Mutating a nanobody against a fungal expansin

The target was an expansin-like protein from a fungus of the order Russulales, or possibly one domain of it: MADANKYTGYSRRHRGMARLSSSEMSSDALQKRFDNARFTFYDVSKGACGTTNVASDFVVALNSDQYGDGYPGPHCGETITITANGKTTTAVIEDECPGCPYAGLDLSRGLFDFFADESAGVIYGSWDFTNGN

The starting binder was a nanobody of 119 residues: QVQLVESGGGLVQAGGSLRLSCAASGSIENIIEVGWYRQAPGKQRELVAAIINDDTIAYADSVKGRFTISRDNAKNTVYLQMNSLKPGDTAVYYCNLDGRPRRRTAFYWGQGTQVTVSS

A model of the two together, with the target as the first chain:
């Protein structure tokens, strides 16, 4: 698990797993994790994925670099795990954020409120695609 | 409409320091964030540092303790002081600003300035 490979959302992250060790297990082997990711909030409605949501839903708009092509896009309806301010929860990708940087997410107000007061405006944290078993 | 111009990049030896500047022009009110991202060859653009709401500062883990972001509101300029530079800091550094309309994030980027750290 280490943080050894945070620069690339697209390169060199297809790898395997090793044995017990302390400190930095390099995490680039098996997991896509987006660290130092920018989180903002917006008013949700009908999104690019074709669903209509309300502020209390835990949904996100995914930055266009990761959203992909199409309406709906390839990640629409997928669950992600988000960590910020010492809290963790899941949310569903239901929209596209053209104004977000790579790794950035625009959160529904209810989801942002889970992490921080809206007066913060912007928070930084991490997220990954939640794998189902 | 909004323009961001970075300066201060260059070649520096490992352990050295550089100070980047970013001058903003155009009419932007209610700026909620100014900051720096960087992009090394073959990598995605990543956060370096940001000032949020004039007082909250975020740093990427890899630069904490070595880099300091600051701003001069009178000059509409944001700075990045980079100390103890390492070869892994080699990248194009981009100034950024969110002058967000009330509804959606609107992220503006500068043209970038190259920083090369030689060992």
């Amino acid at each position: 698990m280490a943080d050894a490979n945070k620069y690339t959302g697209y390169s060199r992250r297809h790898r395997g797993m090793a044995r017990l060790s302390s400190s930095e297990m390099s995490s680039d082997a098996l997991q896509k994790r987006f660290d130092n990711a920018r989180f903002t909030f917006y008013d949700v409605s009908k999104g690019a994925c074709g669903t209509t949501n309300v502020a209390s839903d835990f949904v996100v708009a995914l930055n266009s670099d990761q959203y992909g092509d199409g309406y709906p896009g390839p990640h629409c309806g997928e669950t992600i795990t988000i960590t910020a301010n010492g809290k963790t929860t899941t949310a569903v990708i239901e929209d596209e954020c053209p104004g977000c940087p790579y790794a950035g997410l625009d959160l529904s107000r209810g989801l942002f409120d889970f992490f921080a007061d809206e007066s913060a405006g912007v928070i930084y944290g991490s997220w990954d695609f939640t794998n189902g078993n | 409409q909004v323009q961001l111009v970075e300066s201060g990049g260059g070649l520096v030896q490992a352990g050295g320091s550089l100070r980047l500047s970013c001058a903003a022009s155009g009419s932007i009110e209610n700026i909620i964030e100014v900051g720096w991202y960087r992009q090394a060859p073959g990598k995605q653009r990543e956060l370096v540092a940001a000032i949020i709401n004039d007082d909250t500062i975020a740093y990427a883990d890899s630069v904490k303790g070595r880099f300091t972001i600051s701003r001069d509101n009178a000059k509409n300029t944001v700075y990045l002081q980079m100390n103890s530079l390492k070869p892994g800091d080699t990248a194009v550094y981009y100034c950024n600003l969110d002058g967000r309309p009330r509804r959606r994030t609107a992220f503006y980027w500068g043209q970038g300035t190259q920083v090369t750290v030689s060992s």

The site combined strand residues of the target, including N36, R38, T40, D106 and Y124, with loop residues such as Y42, P101 and V122 and the helical S119 and A120. The nanobody met it with its three binding loops, CDR1 to CDR3, and part of its framework. Positions are numbered sequentially along each chain, without an antibody numbering scheme. All structures and outcomes here came from a structural model and are plausible predictions, unconfirmed by experiment. Each variant was compared with the parent, meaning the best design up to that point.

The first variant changed V to M at position 34, in CDR1, and predicted binding was weaker. Neither side chain made steady contact with the target. The binder shifted, however, and its R100 lost a hydrogen bond to the backbone of target F41, so the longer methionine may have acted indirectly. The starting design remained the parent.

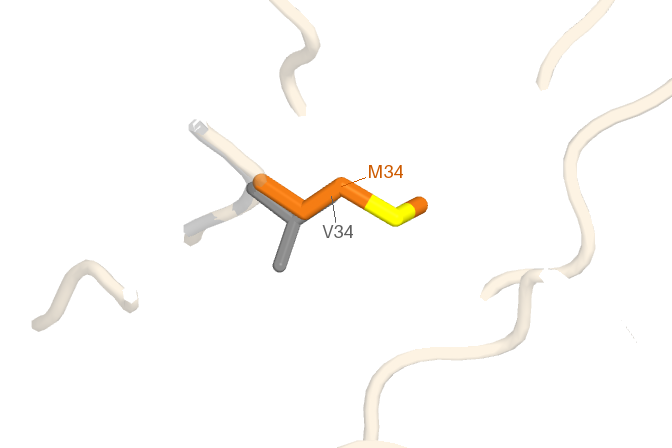
V to M at position 34, with no target residue near enough to draw; in the close-ups, old side chains are gray, new ones orange and target residues blue. Here and below, any dashes link polar atoms that lie close in one sampled model; the discussion ignores those that don't recur across predictions.

The next variant combined E to S at position 29 in CDR1, A to H at 58 in CDR2 and G to R at 99 in CDR3. It came out ahead in the prediction. Positions 29 and 99 had no steady hold on the target before or after. H58 kept the alanine's packing against target Y124 and added a hydrogen bond to target N36, as a ring with polar nitrogens can. That bond was a plausible source of the gain, which came despite the loss of the bond from binder R100 to target F41, but no mutation was tested separately. All three passed into the new parent.

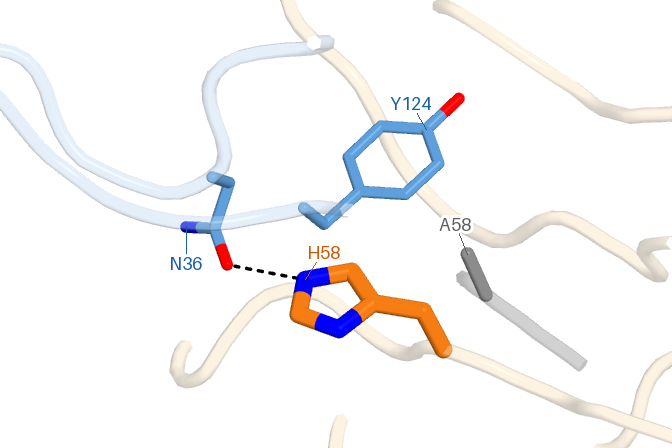
A to H at position 58, with target N36 and Y124.

Changing I to S at position 52, in CDR2, was predicted to weaken binding greatly. The isoleucine had lain against target V122 and Y124, and with serine the model found no reliable way to dock the binder. A small, polar side chain probably could not cover this hydrophobic patch.

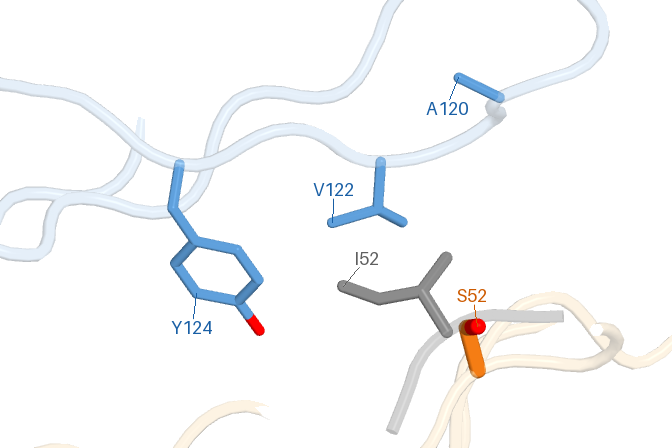
I to S at position 52, with target A120, V122 and Y124.

With Y to K at position 59 in CDR2, and D to N at 98 and R to I at 104 in CDR3, computed binding went down. Position 59 only grazed target N36 in either form. The neutral N98 gave up the aspartate's salt bridge to target R38 and hardly reached that residue. I104 lost the arginine's packing on target Y42, its salt bridge to D95 and its hydrogen bond to the backbone of E96. Nearby, binder T105 lost contacts with target C100 and D106. Either lost charge pair could have contributed.

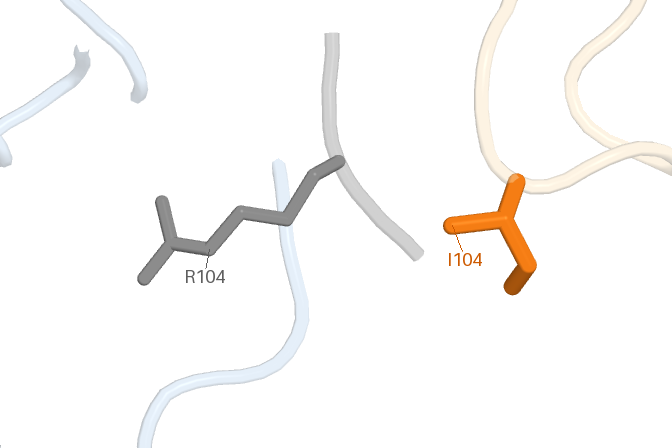
R to I at position 104, with the old binder laid onto the new pose and no target residue near enough to draw.

A variant carrying H to I at position 58, D to T at 98 and T to S at 105 was less likely to bind, by the model. I58 still packed against target Y124 but could not hydrogen bond to N36. T98 offered target R38 a hydrogen bond in place of a salt bridge. In CDR3, T105 had bonded to target T40 and D106 and rested on C100, whereas serine merely brushed T40. Binder R104 also let go of target D95 and E96. New contacts from binder I32 to target G121, and from binder R100 to target F41, apparently did not make up the difference.

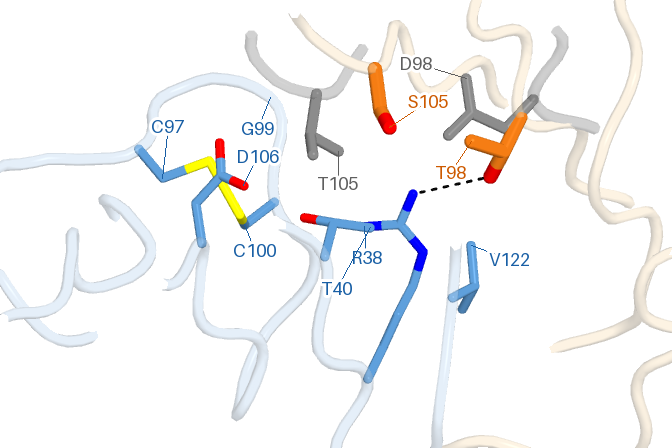
T to S at position 105 and D to T at 98, with target residues including R38, T40, C100 and D106.

The mutation E to W at position 33, in CDR1, put the binder far behind in the prediction. The glutamate had packed against target R38 and Y124, forming a salt bridge with the first and a hydrogen bond with the second. Tryptophan yielded no dependable model of the complex. Lost polar contacts and excess bulk were both possible causes, and this variant alone could not distinguish them.

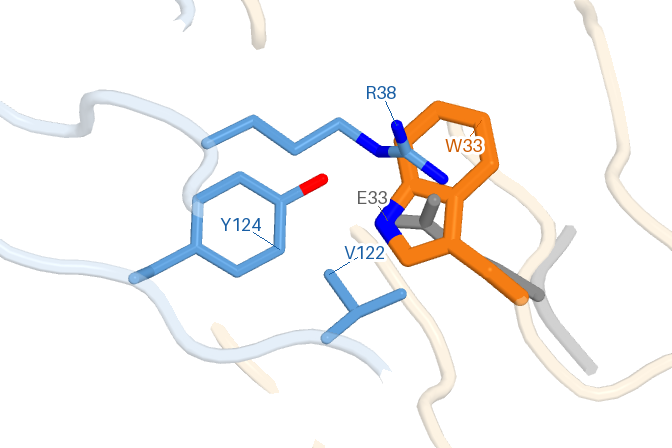
E to W at position 33, laid onto the parent's pose, with target R38, V122 and Y124.

When I to L at position 52 was paired with N to G at 53, predicted binding was much weaker. Leucine, which branches farther from the backbone than isoleucine, kept the contact with target V122 but lost Y124. N53 had hydrogen bonded to the backbone of target S119 and A120, and glycine had no side chain to do so. Both changes loosened the grip of CDR2, and their shares could not be separated.

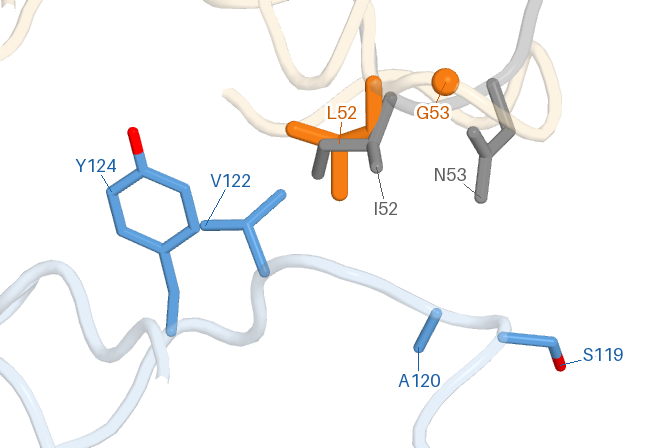
I to L at position 52 and N to G at 53, with target S119, A120, V122 and Y124.

The combination of A to D at position 50, Y to K at 59 and R to E at 104 made computed binding fall sharply. The model could not settle on a pose. In the parent, A50 of CDR2 sat against target Y124, where a carboxylate would probably be costly to bury. E104 reversed a charge that had paired with target D95, inviting repulsion. Y59 had had little contact to lose.

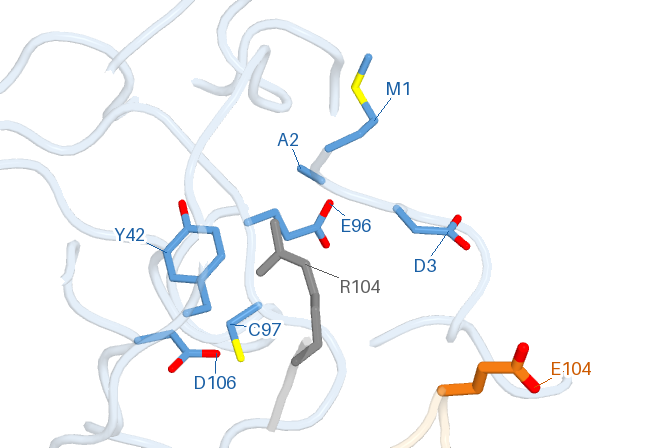
R to E at position 104, laid onto the parent's pose, with target residues including Y42, E96 and D106.

Changing E to A at position 33 was predicted to strengthen binding. The glutamate's contacts with target R38 and Y124 disappeared, and the alanine packed against V122 as the binder shifted. Binder I32 reached target G121, binder D98 reached V122, and binder R100 regained its bond to the F41 backbone. In exchange, binder I52 left target V122, and binder R104 left Y42 and D95. The salt bridge from position 33 was thus dispensable, which suggested that tryptophan's trouble had been its size. A small side chain may have let the surfaces settle together better. This variant became the parent.

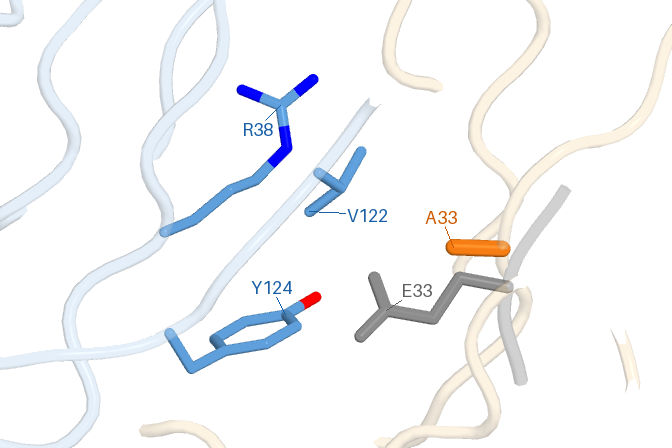
E to A at position 33, with target R38, V122 and Y124.

The next variant made three mutations, I to H at position 32, N to I at 53 and F to K at 107, and was far less likely to bind, by the model. No trustworthy pose emerged. I32 of CDR1 had packed against target G121 and V122, a nonpolar contact less suited to histidine. Isoleucine at 53 could not repeat the asparagine's hydrogen bonds to the target backbone. F107 of CDR3 had lain on target R38 and P101, and lysine would bring a positive charge beside that arginine. Any of these might have been responsible.

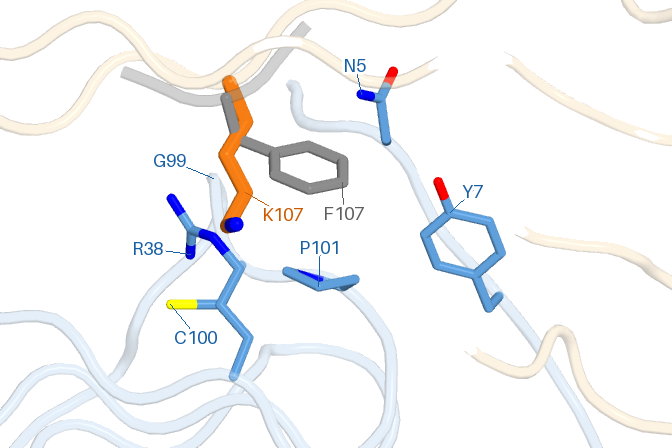
F to K at position 107, laid onto the parent's pose, with target residues including R38 and P101.

A to P at position 50, together with D to Y at 98, came out far behind in the prediction. The complex could not be modelled with confidence. Proline might have distorted the backbone where A50 met target Y124. Tyrosine removed the charge that paired with target R38 and put a large ring where D98 had fitted against V122.

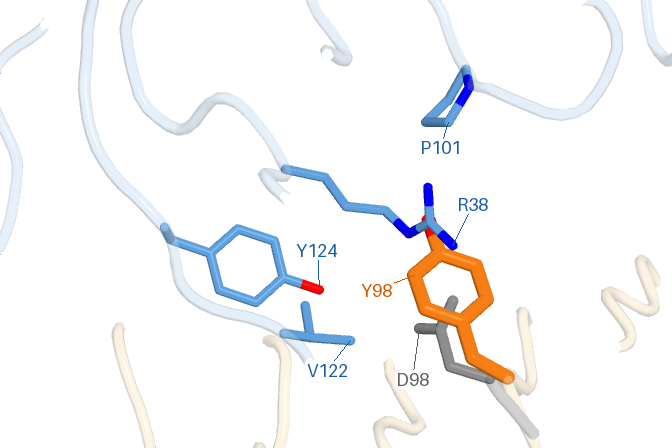
D to Y at position 98, laid onto the parent's pose, with target R38, P101, V122 and Y124.

Pairing Y to R at position 59 with D to Y at 98 gave much weaker predicted binding. Again the binder found no convincing placement. Since Y59 scarcely met target N36, suspicion fell on the shared tyrosine at 98 and the loss of the salt bridge to target R38, although that mutation was never made alone.

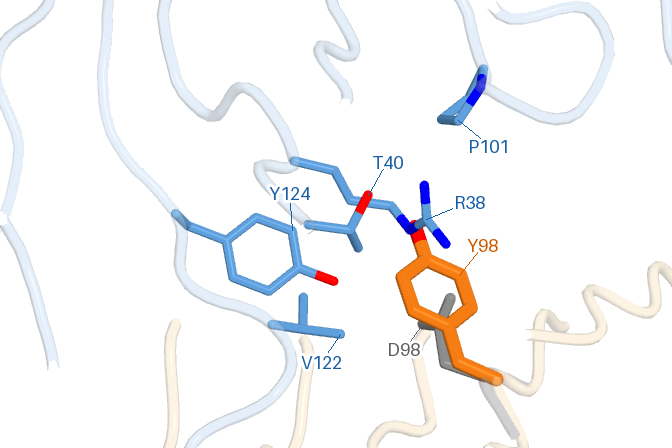
D to Y at position 98, laid onto the parent's pose, with target residues including R38, T40 and V122.

With V to M at position 34 and A to M at 106, in CDR3, computed binding went up. Position 34 still had no steady target contact, and position 106 only skimmed target R38 before and after. Binder R104 returned to target Y42, while binder A33 left V122. These contacts did not clearly explain the gain. M34 had been unfavorable in the starting design, so either its effect depended on its surroundings or M106 outweighed it. Both methionines were carried into the new parent.

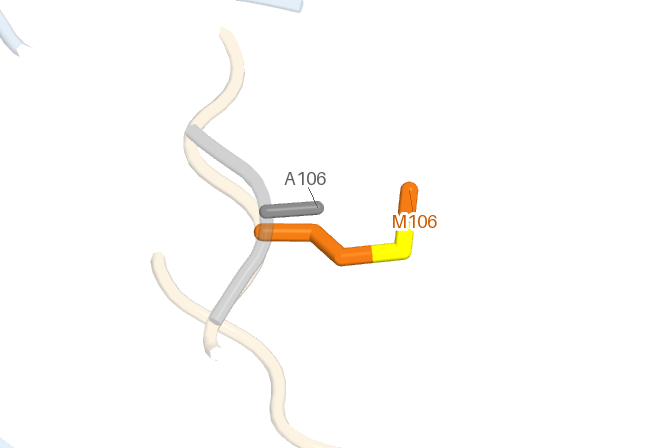
A to M at position 106, with no target residue near enough to draw.

Changing R to T at position 104 left predicted binding about the same. The arginine had packed on target Y42 and, in this parent, formed a salt bridge with target D106, whereas threonine made no lasting contact. Those interactions evidently added little, perhaps because an exposed, flexible arginine pays for them in lost freedom and hydration. This also cautioned against blaming earlier losses on the removal of R104. The parent was kept.

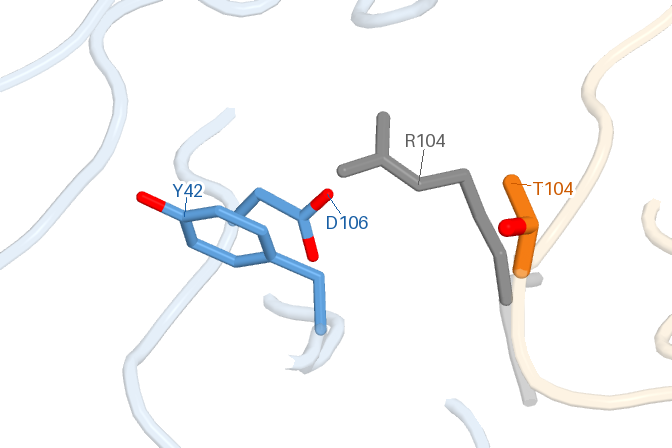
R to T at position 104, with target Y42 and D106.

Three CDR2 mutations, I to Q at position 52, D to G at 55 and H to K at 58, together came out behind in the prediction. Q52 kept the packing on target Y124 and added a hydrogen bond to the V122 backbone. K58 preserved the histidine's contacts and also packed on target N36, while position 55 stayed out of contact. The binder shifted, and its T105 bonded to the backbone of target G121. The added contacts did not account for the decline, though burying a polar glutamine may have carried a cost.

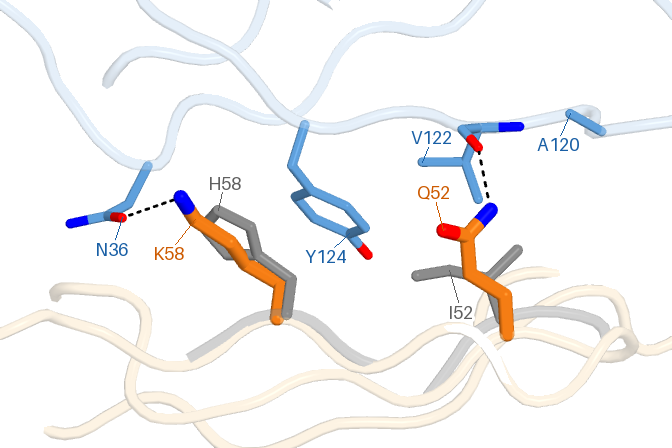
I to Q at position 52 and H to K at 58, with target N36, A120, V122 and Y124.

I to Y at position 52, combined with R to W at 104, was predicted to weaken binding greatly. Y52 packed on target V122 and Y124 and bonded to the V122 backbone. W104 traded the salt bridge with target D106 for packing along F41, Y42 and D43. The pose moved, with binder R100 switching from the backbone of target F41 to that of E118, and binder T105 bonding to target G121. The large rings may have made their contacts by pushing the binder out of a better position.

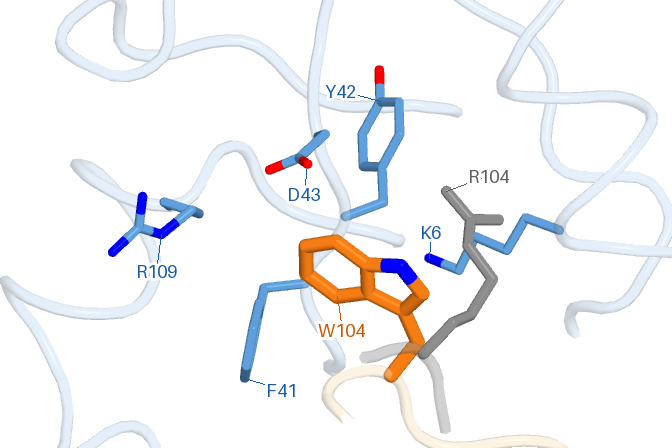
R to W at position 104, with the old binder laid onto the new pose and target residues including F41, Y42 and D43.

With D to M at position 98 and M to W at 106, the binder was much less likely to bind, by the model. No reliable pose was found. Methionine could not replace the salt bridge to target R38, and tryptophan may have crowded a position that had only just reached the same arginine. The parent was retained.

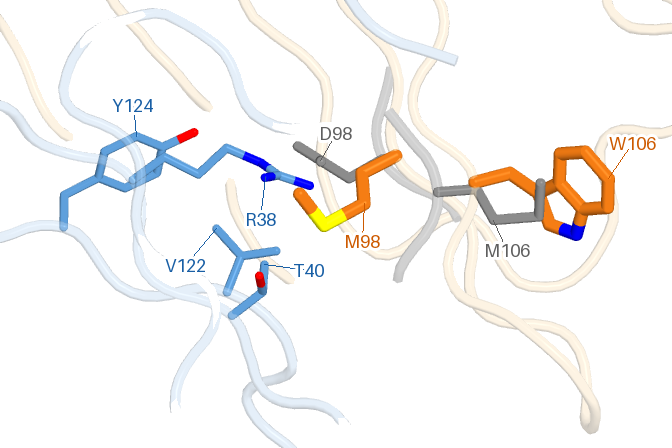
D to M at position 98 and M to W at 106, laid onto the parent's pose, with target R38, T40, V122 and Y124.

The best design overall carried S29, A33, M34, H58, R99 and M106. It had a confidently modelled interface and much stronger predicted binding than the starting design. Its sequence was: QVQLVESGGGLVQAGGSLRLSCAASGSISNIIAMGWYRQAPGKQRELVAAIINDDTIHYADSVKGRFTISRDNAKNTVYLQMNSLKPGDTAVYYCNLDRRPRRRTMFYWGQGTQVTVSS

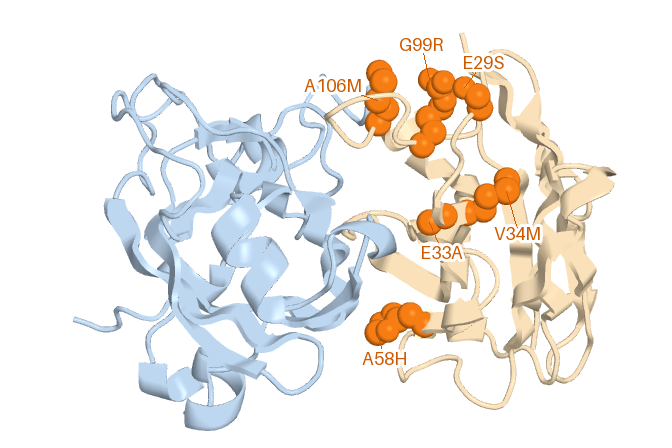
The final complex, with the target in pale blue, the binder in pale orange and the side chains that differ from the start as orange spheres.

The predictions favored a binder that covered the target's G121, V122 and Y124 with compact, largely nonpolar side chains, supplied by I32, L47, A50 and I52. Isoleucine was preferred at 52, where serine alone was very damaging and leucine, glutamine and tyrosine each appeared in losing combinations. At the edges of this patch, binder N53 hydrogen bonded to the backbone of target S119, and binder H58 to target N36. Position 33 did best with a small residue.

Target R38 appeared to want an acidic partner at binder position 98, since every variant lacking D98 fell behind, though always with other mutations present. Binder F107 lay against target R38 and P101, and the framework's Y37 and W109 also packed on P101, but these two were never varied. Binder R100 and T105 met target F41 and T40, while position 104 could give up its arginine for threonine with little effect. The model argued against bulk at 33 and, less directly, against bulk at 98, charge or proline at 50, and lysine at 107. It also gave no reason to add contacts for their own sake, particularly when they displaced the binder from a favorable pose.